# Substitutions in a nanobody designed against a universal stress protein

The target is a universal stress protein from Burkholderiales.

Target sequence: MKILLAVDDSPFSKHMLAYLAAHAEWFNPANDYTVLHCITPLPNGLAPLLDAAQTRAREEAEAQAVFAPLRVFLERHQIKPSFVHEVGHPASAITGLAQRGGFDLVMVGSRGHGALGSLVLGSTATKVLALSKVPVLIIRHDERHASARV

Starting nanobody, numbered sequentially along the chain: QVQLQESGGGLVQPGGSLRLSCAASGFTFSDYTMNWVRQAPGEGREWVSSISRGGSYALYADSVKGRFTIARDNVKNTLYLLMDSLKSDDTAVYYCARFGSGYNTDPGDDVSWGQGTQVTVSS

The predicted pose of the binder on its target:
């Protein structure tokens, strides 16, 4: 299978990858994995303040900072993905790459519950579900011990 | 409402040091990349430094690399700029700014600015 793993520097992305590594019977390490990090565009108030070289340096530094610890973790579990970063809005970047790249599955980590136990999905996960033409697997991370009743 | 309030500016001699602080409220501070931007008298705004949501990486303009250190405390919801080896060219109003995408939110076009703190480097 060809699997797209959408990540950022959050605990939800780390939890998703830990779930993947813990379930090798479902997620064969020999699958074609691509790790995508989407770097958001600079807002209009900041974009004029950086030149092209500064902008590229910022993008590369963010991608490297996100990818470095994930590479170490995935290599420890015999998974050698391709790493890709794109500048854009996360849901559009994720769904766009999934379609044009011929991916079979998209995986996204998300916040699972709010402070009062109600279901909370991140806006990126919600929009990926709405826009994707490729199957989406959401791995939820429970931030509360009280949600043990799930 | 998003609120950002800078403090710690002042008058220093060349070669001196200052520590700026920015108190944040009205949003989940740890979900956002945070920034310092400065504006010298009669000039446009200049980006100075950025720090990631968890503080795992920081970026600096070439003009301040090696002299300034950005830091954050996500428990106290406070952003810092440690400025060493100050030069007259560092004289500016320094702004704390929130922009970029929030965790679990779409990236916005809006920039939230503090009111600024004056730094003056003068002999």
């Amino acid at each position: 299978m060809k699997i797209l793993l959408a990540v950022d520097d959050s605990p939800f992305s780390k939890h998703m990858l830990a779930y993947l590594a813990a379930h090798a019977e479902w997620f064969n390490p020999a699958n074609d994995y691509t790790v995508l990090h989407c770097i958001t565009p600079l807002p209009n108030g900041l974009a004029p303040l950086l030149d092209a070289a500064q902008t590229r340096a910022r993008e590369e530094a963010e991608a490297q900072a996100v990818f470095a610890p994930l590479r170490v973790f995935l290599e420890r579990h015999q998974i050698k993905p391709s790493f890709v970063h794109e500048v854009g809005h996360p849901a559009s970047a994720i769904t766009g790459l999934a379609q044009r790249g011929g991916f079979d599955l998209v995986m996204v980590g998300s916040r699972g519950h709010g402070a009062l136990g109600s279901l909370v999905l991140g806006s990126t996960a919600t929009k990926v579900l709405a826009l994707s033409k490729v199957p989406v697997l959401i791995i939820r991370h429970d931030e509360r011990h009280a949600s043990a009743r799930v | 409402q998003v609120q950002l309030q800078e403090s710690g500016g002042g008058l220093v001699q060349p070669g001196g040091s200052l520590r700026l602080s920015c108190a944040a409220s009205g949003f989940t501070f740890s979900d956002y990349t945070m920034n310092w931007v400065r504006q010298a008298p009669g000039e446009g705004r200049e980006w100075v430094s950025s720090i990631s949501r968890g503080g795992s990486y920081a970026l600096y303009a070439d003009s301040v690399k090696g002299r300034f250190t950005i830091a954050r405390d996500n428990v106290k919801n406070t952003l810092y700029l440690l400025m060493d080896s100050l030069k007259s060219d560092d004289t500016a109003v320094y702004y704390c700014a929130r922009f970029g995408s929030g965790y679990n939110t779409d990236p916005g076009d809006d920039v939230s600015w503090g009111q600024g703190t004056q730094v003056t480097v003068s002999s």

All structures and binding outcomes here are computer predictions, not measurements.

Variant 1. The starting design, the first reference, receives isoleucine in place of Gly100 and serine in place of Tyr103, both in CDR3. This is expected to hurt binding greatly. In the reference, Tyr103 rests against target Asp8, Ser10 and Phe12, while Gly100 grazes target Thr40 and Pro43. The variant cannot be placed reliably, so lost ring packing and crowding by isoleucine are only possible causes.

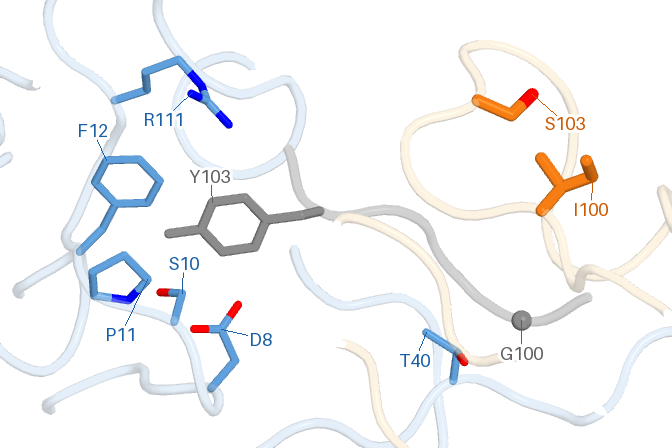
Binder Ile100 and Ser103 overlaid on the reference pose near target Asp8, Phe12 and Thr40, with old side chains gray, new ones orange and target residues blue. In every panel, a dashed line is a polar contact in that particular model; the text counts only contacts that most of the models share.

Variant 2. Tyrosine in place of Leu59 in CDR2, arginine in place of Tyr103 and glycine in place of Asn104 are together expected to hurt severely. Leu59 ordinarily meets target Arg58, and Asn104 lies against target Gly122 with backbone hydrogen bonding to Ser123. No dependable pose emerges, but glycine may loosen this stretch of CDR3.

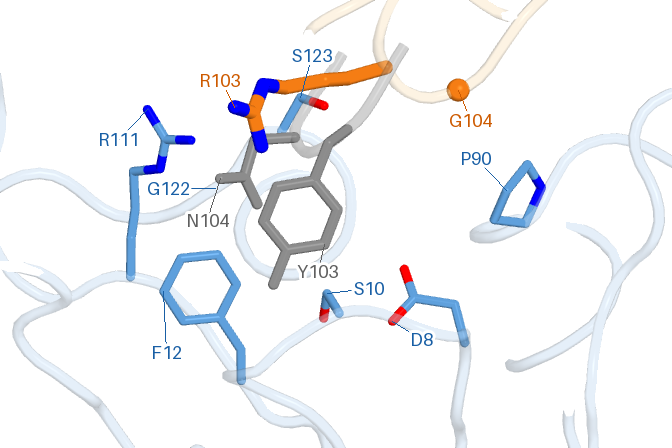
Binder Arg103 and Gly104, with target Asp8, Phe12, Gly122 and Ser123.

Variant 3. CDR2 takes leucine in place of Tyr57 and phenylalanine in place of Leu59, a pairing expected to hurt. Tyr57 packs against target Glu62 and Ala65 on a helix and hydrogen-bonds to the glutamate. A leucine side chain cannot form such a bond, which may contribute, although the new contacts are uncertain.

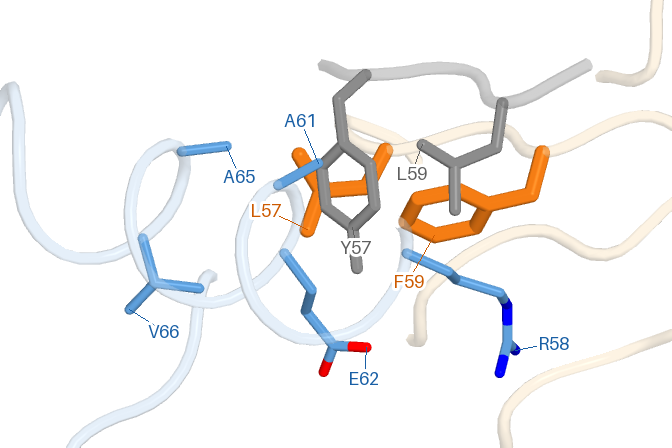
Binder Leu57 and Phe59, with target Arg58, Glu62 and Ala65.

Variant 4. With glutamate in place of Asp31 in CDR1, glycine in place of Ser56 and alanine in place of Ser101, binding is expected to stay about the same. The original residues only brush target Arg111, Asp9 and Thr40, respectively, and their replacements make no lasting contact. Elsewhere, framework Trp47 gains packing with target Gln54, and Tyr57 with target Ala61, while Tyr103 loses target Asp8 and Thr105 its backbone hydrogen bond to target Ser123. These changes may offset one another, and the reference is retained.

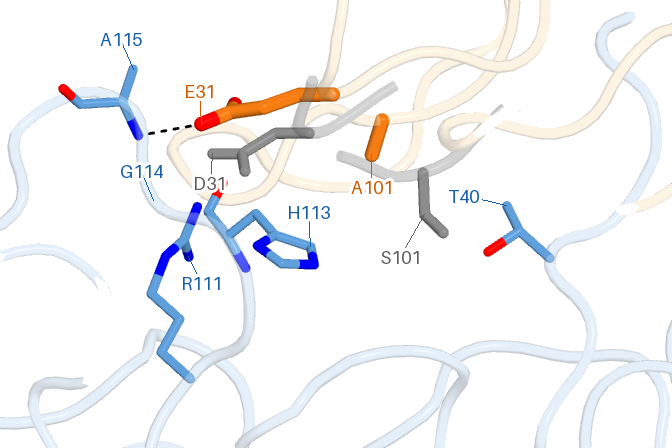
Binder Glu31 and Ala101, with target Thr40, Arg111 and His113.

Variant 5. Tryptophan in place of Asp31, combined with lysine in place of Arg53 in CDR2, is expected to hurt. Arg53 forms a salt bridge with target Asp9. Lysine keeps the charge but lacks arginine's reach and broad hydrogen-bonding group, and tryptophan adds bulk at the interface's edge. Without a trustworthy pose, either could be responsible.

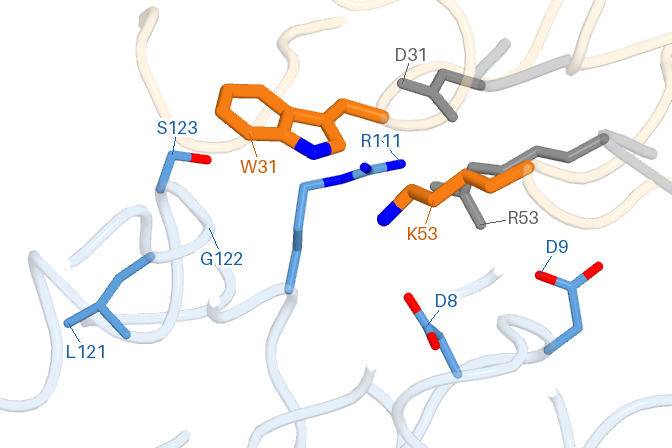
Binder Trp31 and Lys53, with target Asp8, Asp9 and Arg111.

Variant 6. The substitutions are tyrosine in place of Leu59 and threonine in place of Ser101, and they are expected to hurt. The new geometry is unresolved. Every variant so far with an aromatic residue at position 59 fares worse, suggesting that leucine fits better against target Arg58, though none changes that position alone.

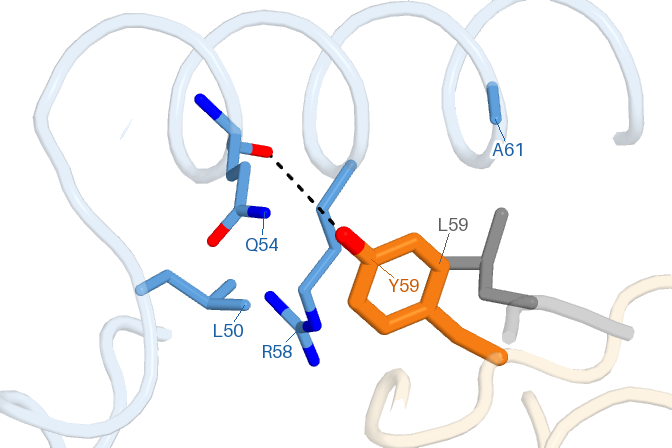
Binder Tyr59, with target Leu50, Gln54, Arg58 and Ala61.

Variant 7. Threonine in place of Ser56, asparagine in place of Tyr103 and arginine in place of Asn104 are expected to help, and this variant becomes the reference. The new residues touch little: Thr56 grazes target Ala65, Asn103 brushes target His113 and Gly114, and Arg104 has no stable partner. The nanobody shifts, however. Binder residues 104 to 106 give up their backbone hydrogen bonds to target Ser123, and Val111 leaves target Pro43. In exchange, Arg53 packs against and hydrogen-bonds to target His113, and Trp47 reaches target Gln54. The benefit may come from this reseating, with no single substitution identifiable as its cause.

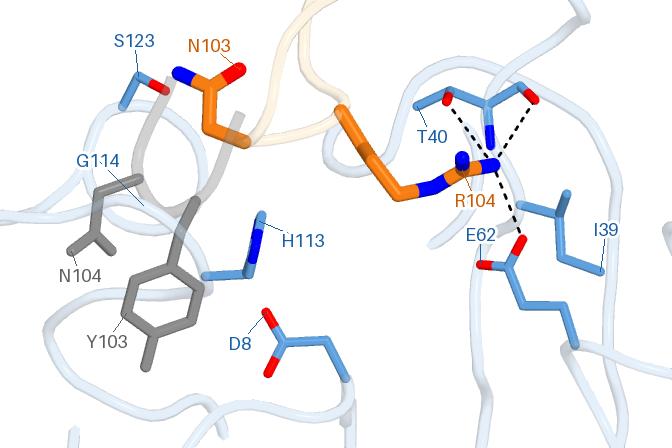
Binder Asn103 and Arg104, with target Asp8, His113, Gly114 and Ser123.

Variant 8. The new reference receives glycine in place of Ser50, phenylalanine in place of Tyr57 and tryptophan in place of Val111. The set is expected to hurt badly. Beforehand, Ser50 has no regular partner, Tyr57 lies against target Ala61 and Glu62, and Val111 in CDR3 meets target Gly45. No credible pose results; tryptophan may be too large beside that loop, or the tyrosine hydroxyl may be missed.

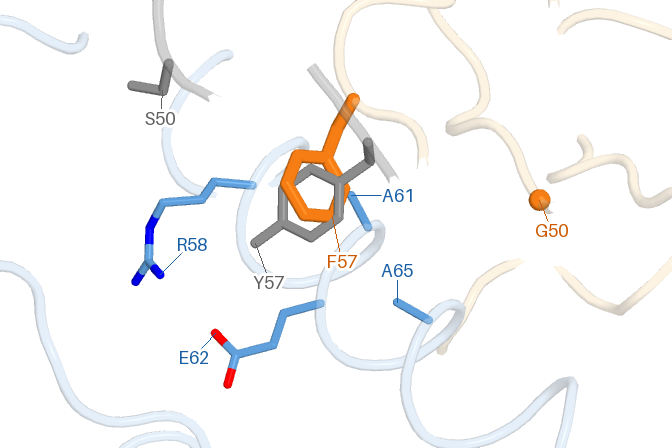
Binder Gly50 and Phe57, with target Arg58, Ala61 and Glu62.

Variant 9. Serine in place of Arg104 and alanine in place of Pro107 are expected to hurt greatly. Neither original residue holds a steady contact in the reference, and the variant has no reliable placement, so contacts do not explain the result. A change in CDR3 shape is one possibility.

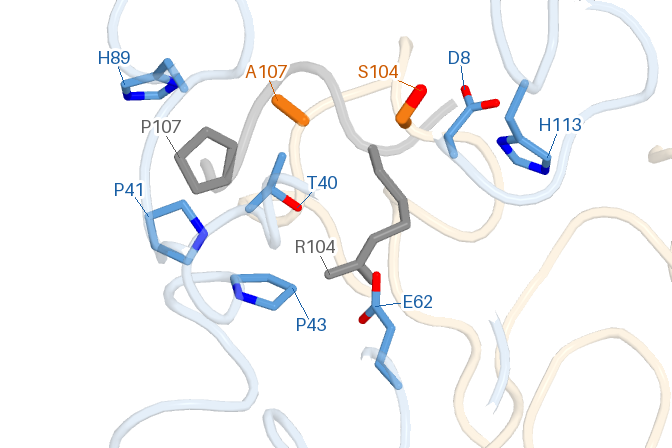
Binder Ser104 and Ala107 overlaid on the reference pose, with target Thr40, His89 and His113.

Variant 10. Putting tyrosine in place of Asp31 and valine in place of Pro107 is expected to hurt sharply. Asp31 only skims target His113, and Pro107 no longer packs against target Thr40, His89 and Pro90 as it does in the starting design. With the new pose undetermined, the contacts offer no clear cause.

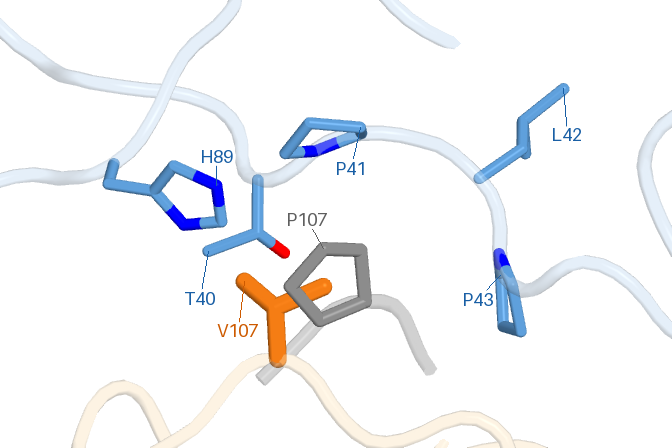
Binder Val107, with target Thr40, Pro43 and His89.

Variant 11. CDR3 carries leucine in place of Phe99 and serine in place of Asn103, which is expected to hurt considerably. Phe99 covers a nonpolar patch formed by target Gly45, Leu46 and Leu49. Leucine is also hydrophobic but may cover it less fully. The arrangement is uncertain, and shortening Asn103 could also matter.

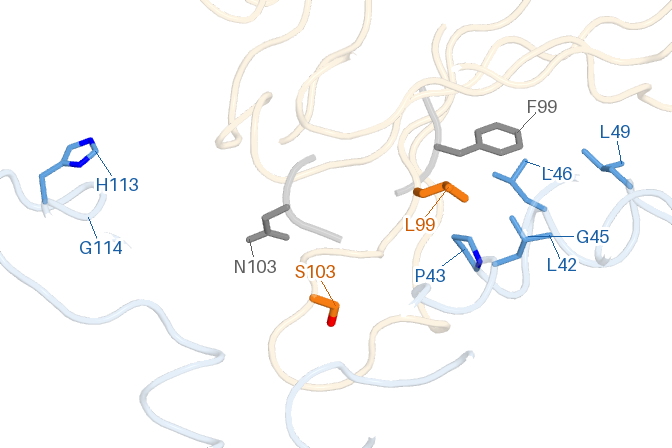
Binder Leu99 and Ser103, with target Gly45, Leu46, Leu49 and Gly114.

Variant 12. Serine in place of Arg53, tryptophan in place of Phe99 and glycine in place of Thr105 are expected to hurt severely. Thr105 has no consistent contact to lose, but serine cannot reproduce the salt bridge to target Asp9 and is probably too short to reach target His113. Tryptophan may also overfill the site by target Leu46, though no firm pose supports either reading.

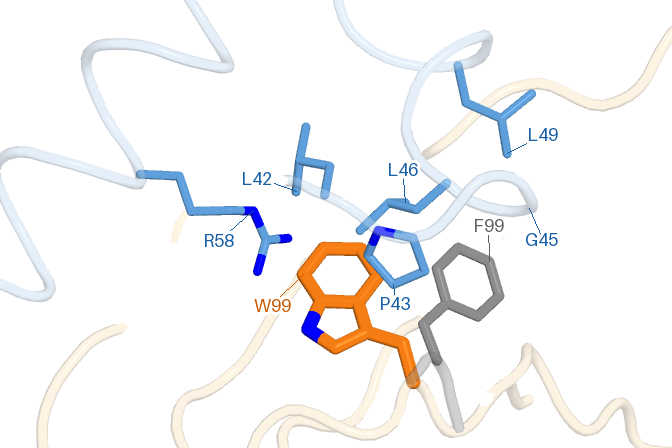
Binder Trp99 overlaid on the reference pose, with target Gly45, Leu46 and Leu49.

Variant 13. Glutamate in place of Ser50 in CDR2 and histidine in place of Pro107 are expected to help, and both pass into the reference. Where serine has no steady partner, the longer, negatively charged Glu50 packs against target Arg58 and forms a salt bridge with it. His107 makes no persistent contact, and Arg53 loses its hydrogen bond to target His113. The new charge pair is the likeliest source of the gain, although the substitutions are not tested separately. Proline is evidently not indispensable at position 107.

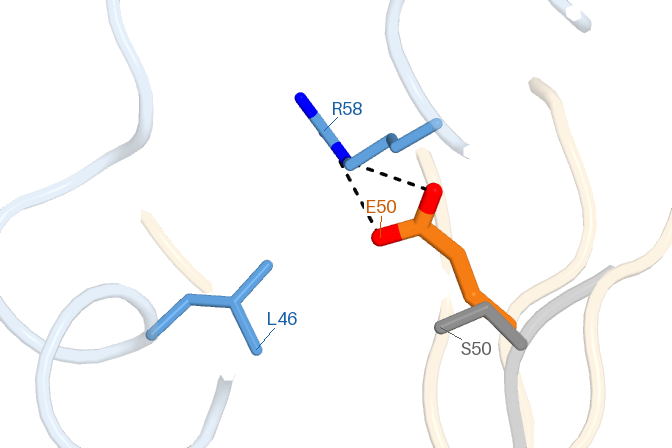
Binder Glu50, with target Leu46 and Arg58.

Variant 14. With serine in place of Glu50, serine in place of Arg53 and alanine in place of Asp109, the change is expected to hurt greatly. It removes the side chains that bridge to target Arg58 and Asp9, whereas Asp109 only grazes target Asn44 and Gly45. Losing those charge pairs plausibly explains why the variant finds no settled pose.

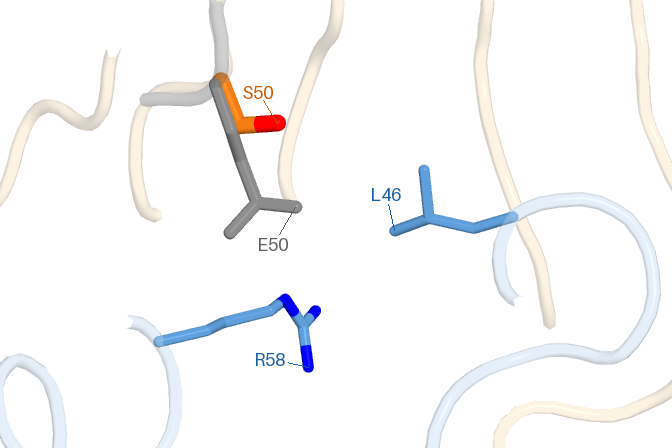
Binder Ser50 overlaid on the reference pose, with target Leu46 and Arg58.

Variant 15. CDR2 takes tyrosine in place of Glu50, glutamine in place of Tyr57 and glutamate in place of Leu59, a combination expected to hurt badly. In the reference, Glu50 pairs with target Arg58, Leu59 lies against target Ala57 and Arg58, and Tyr57 covers target Ala61 and Glu62. The new contacts cannot be assigned, but an acid at position 59 apparently does not make up for disturbing this fit along the helix.

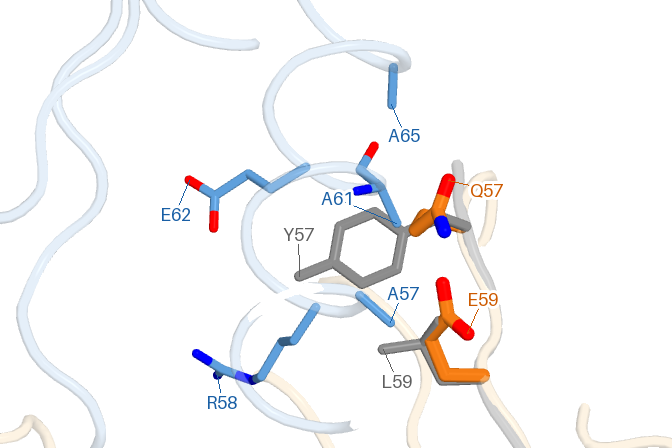
Binder Gln57 and Glu59 overlaid on the reference pose, with target Ala57, Arg58, Ala61 and Glu62.

The best design is variant 13, which differs from the start by Glu50, Thr56, Asn103, Arg104 and His107. It is predicted to bind far better than the start, and its interface is modelled with moderate confidence.

Final sequence: QVQLQESGGGLVQPGGSLRLSCAASGFTFSDYTMNWVRQAPGEGREWVSEISRGGTYALYADSVKGRFTIARDNVKNTLYLLMDSLKSDDTAVYYCARFGSGNRTDHGDDVSWGQGTQVTVSS

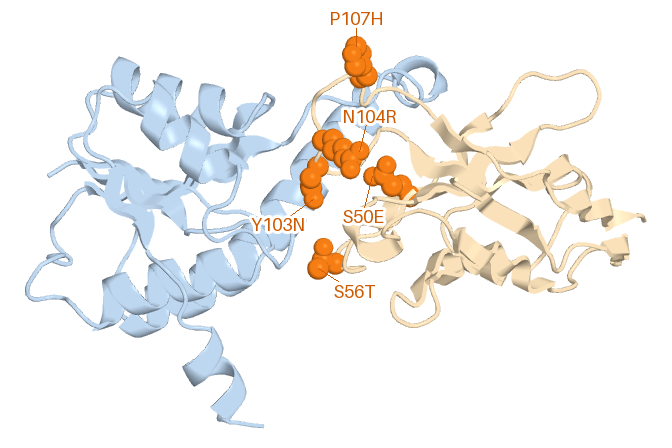
The final complex, with the target pale blue, the binder pale orange and side chains that differ from the start as orange spheres.

Against this target, the predictions favor complementary charges alongside nonpolar packing. In CDR2, they favor glutamate at position 50 for target Arg58, and arginine at 53 for target Asp9 and His113, with tyrosine at 57 and leucine at 59 lying along the target helix from Ala57 to Glu62. In CDR3, they favor phenylalanine at 99 over target Pro43, Gly45, Leu46 and Leu49, while a compact, polar asparagine at 103 meets target Gly114. The framework, never varied, adds hydrophobic Val37 against target Leu49, and Trp47 against target Leu50 and Gln54.

The predictions disfavor removing the salt bridges, resizing Phe99, replacing Tyr57, or putting an aromatic or acidic residue at position 59. Because every variant combines substitutions, each of these preferences remains an inference.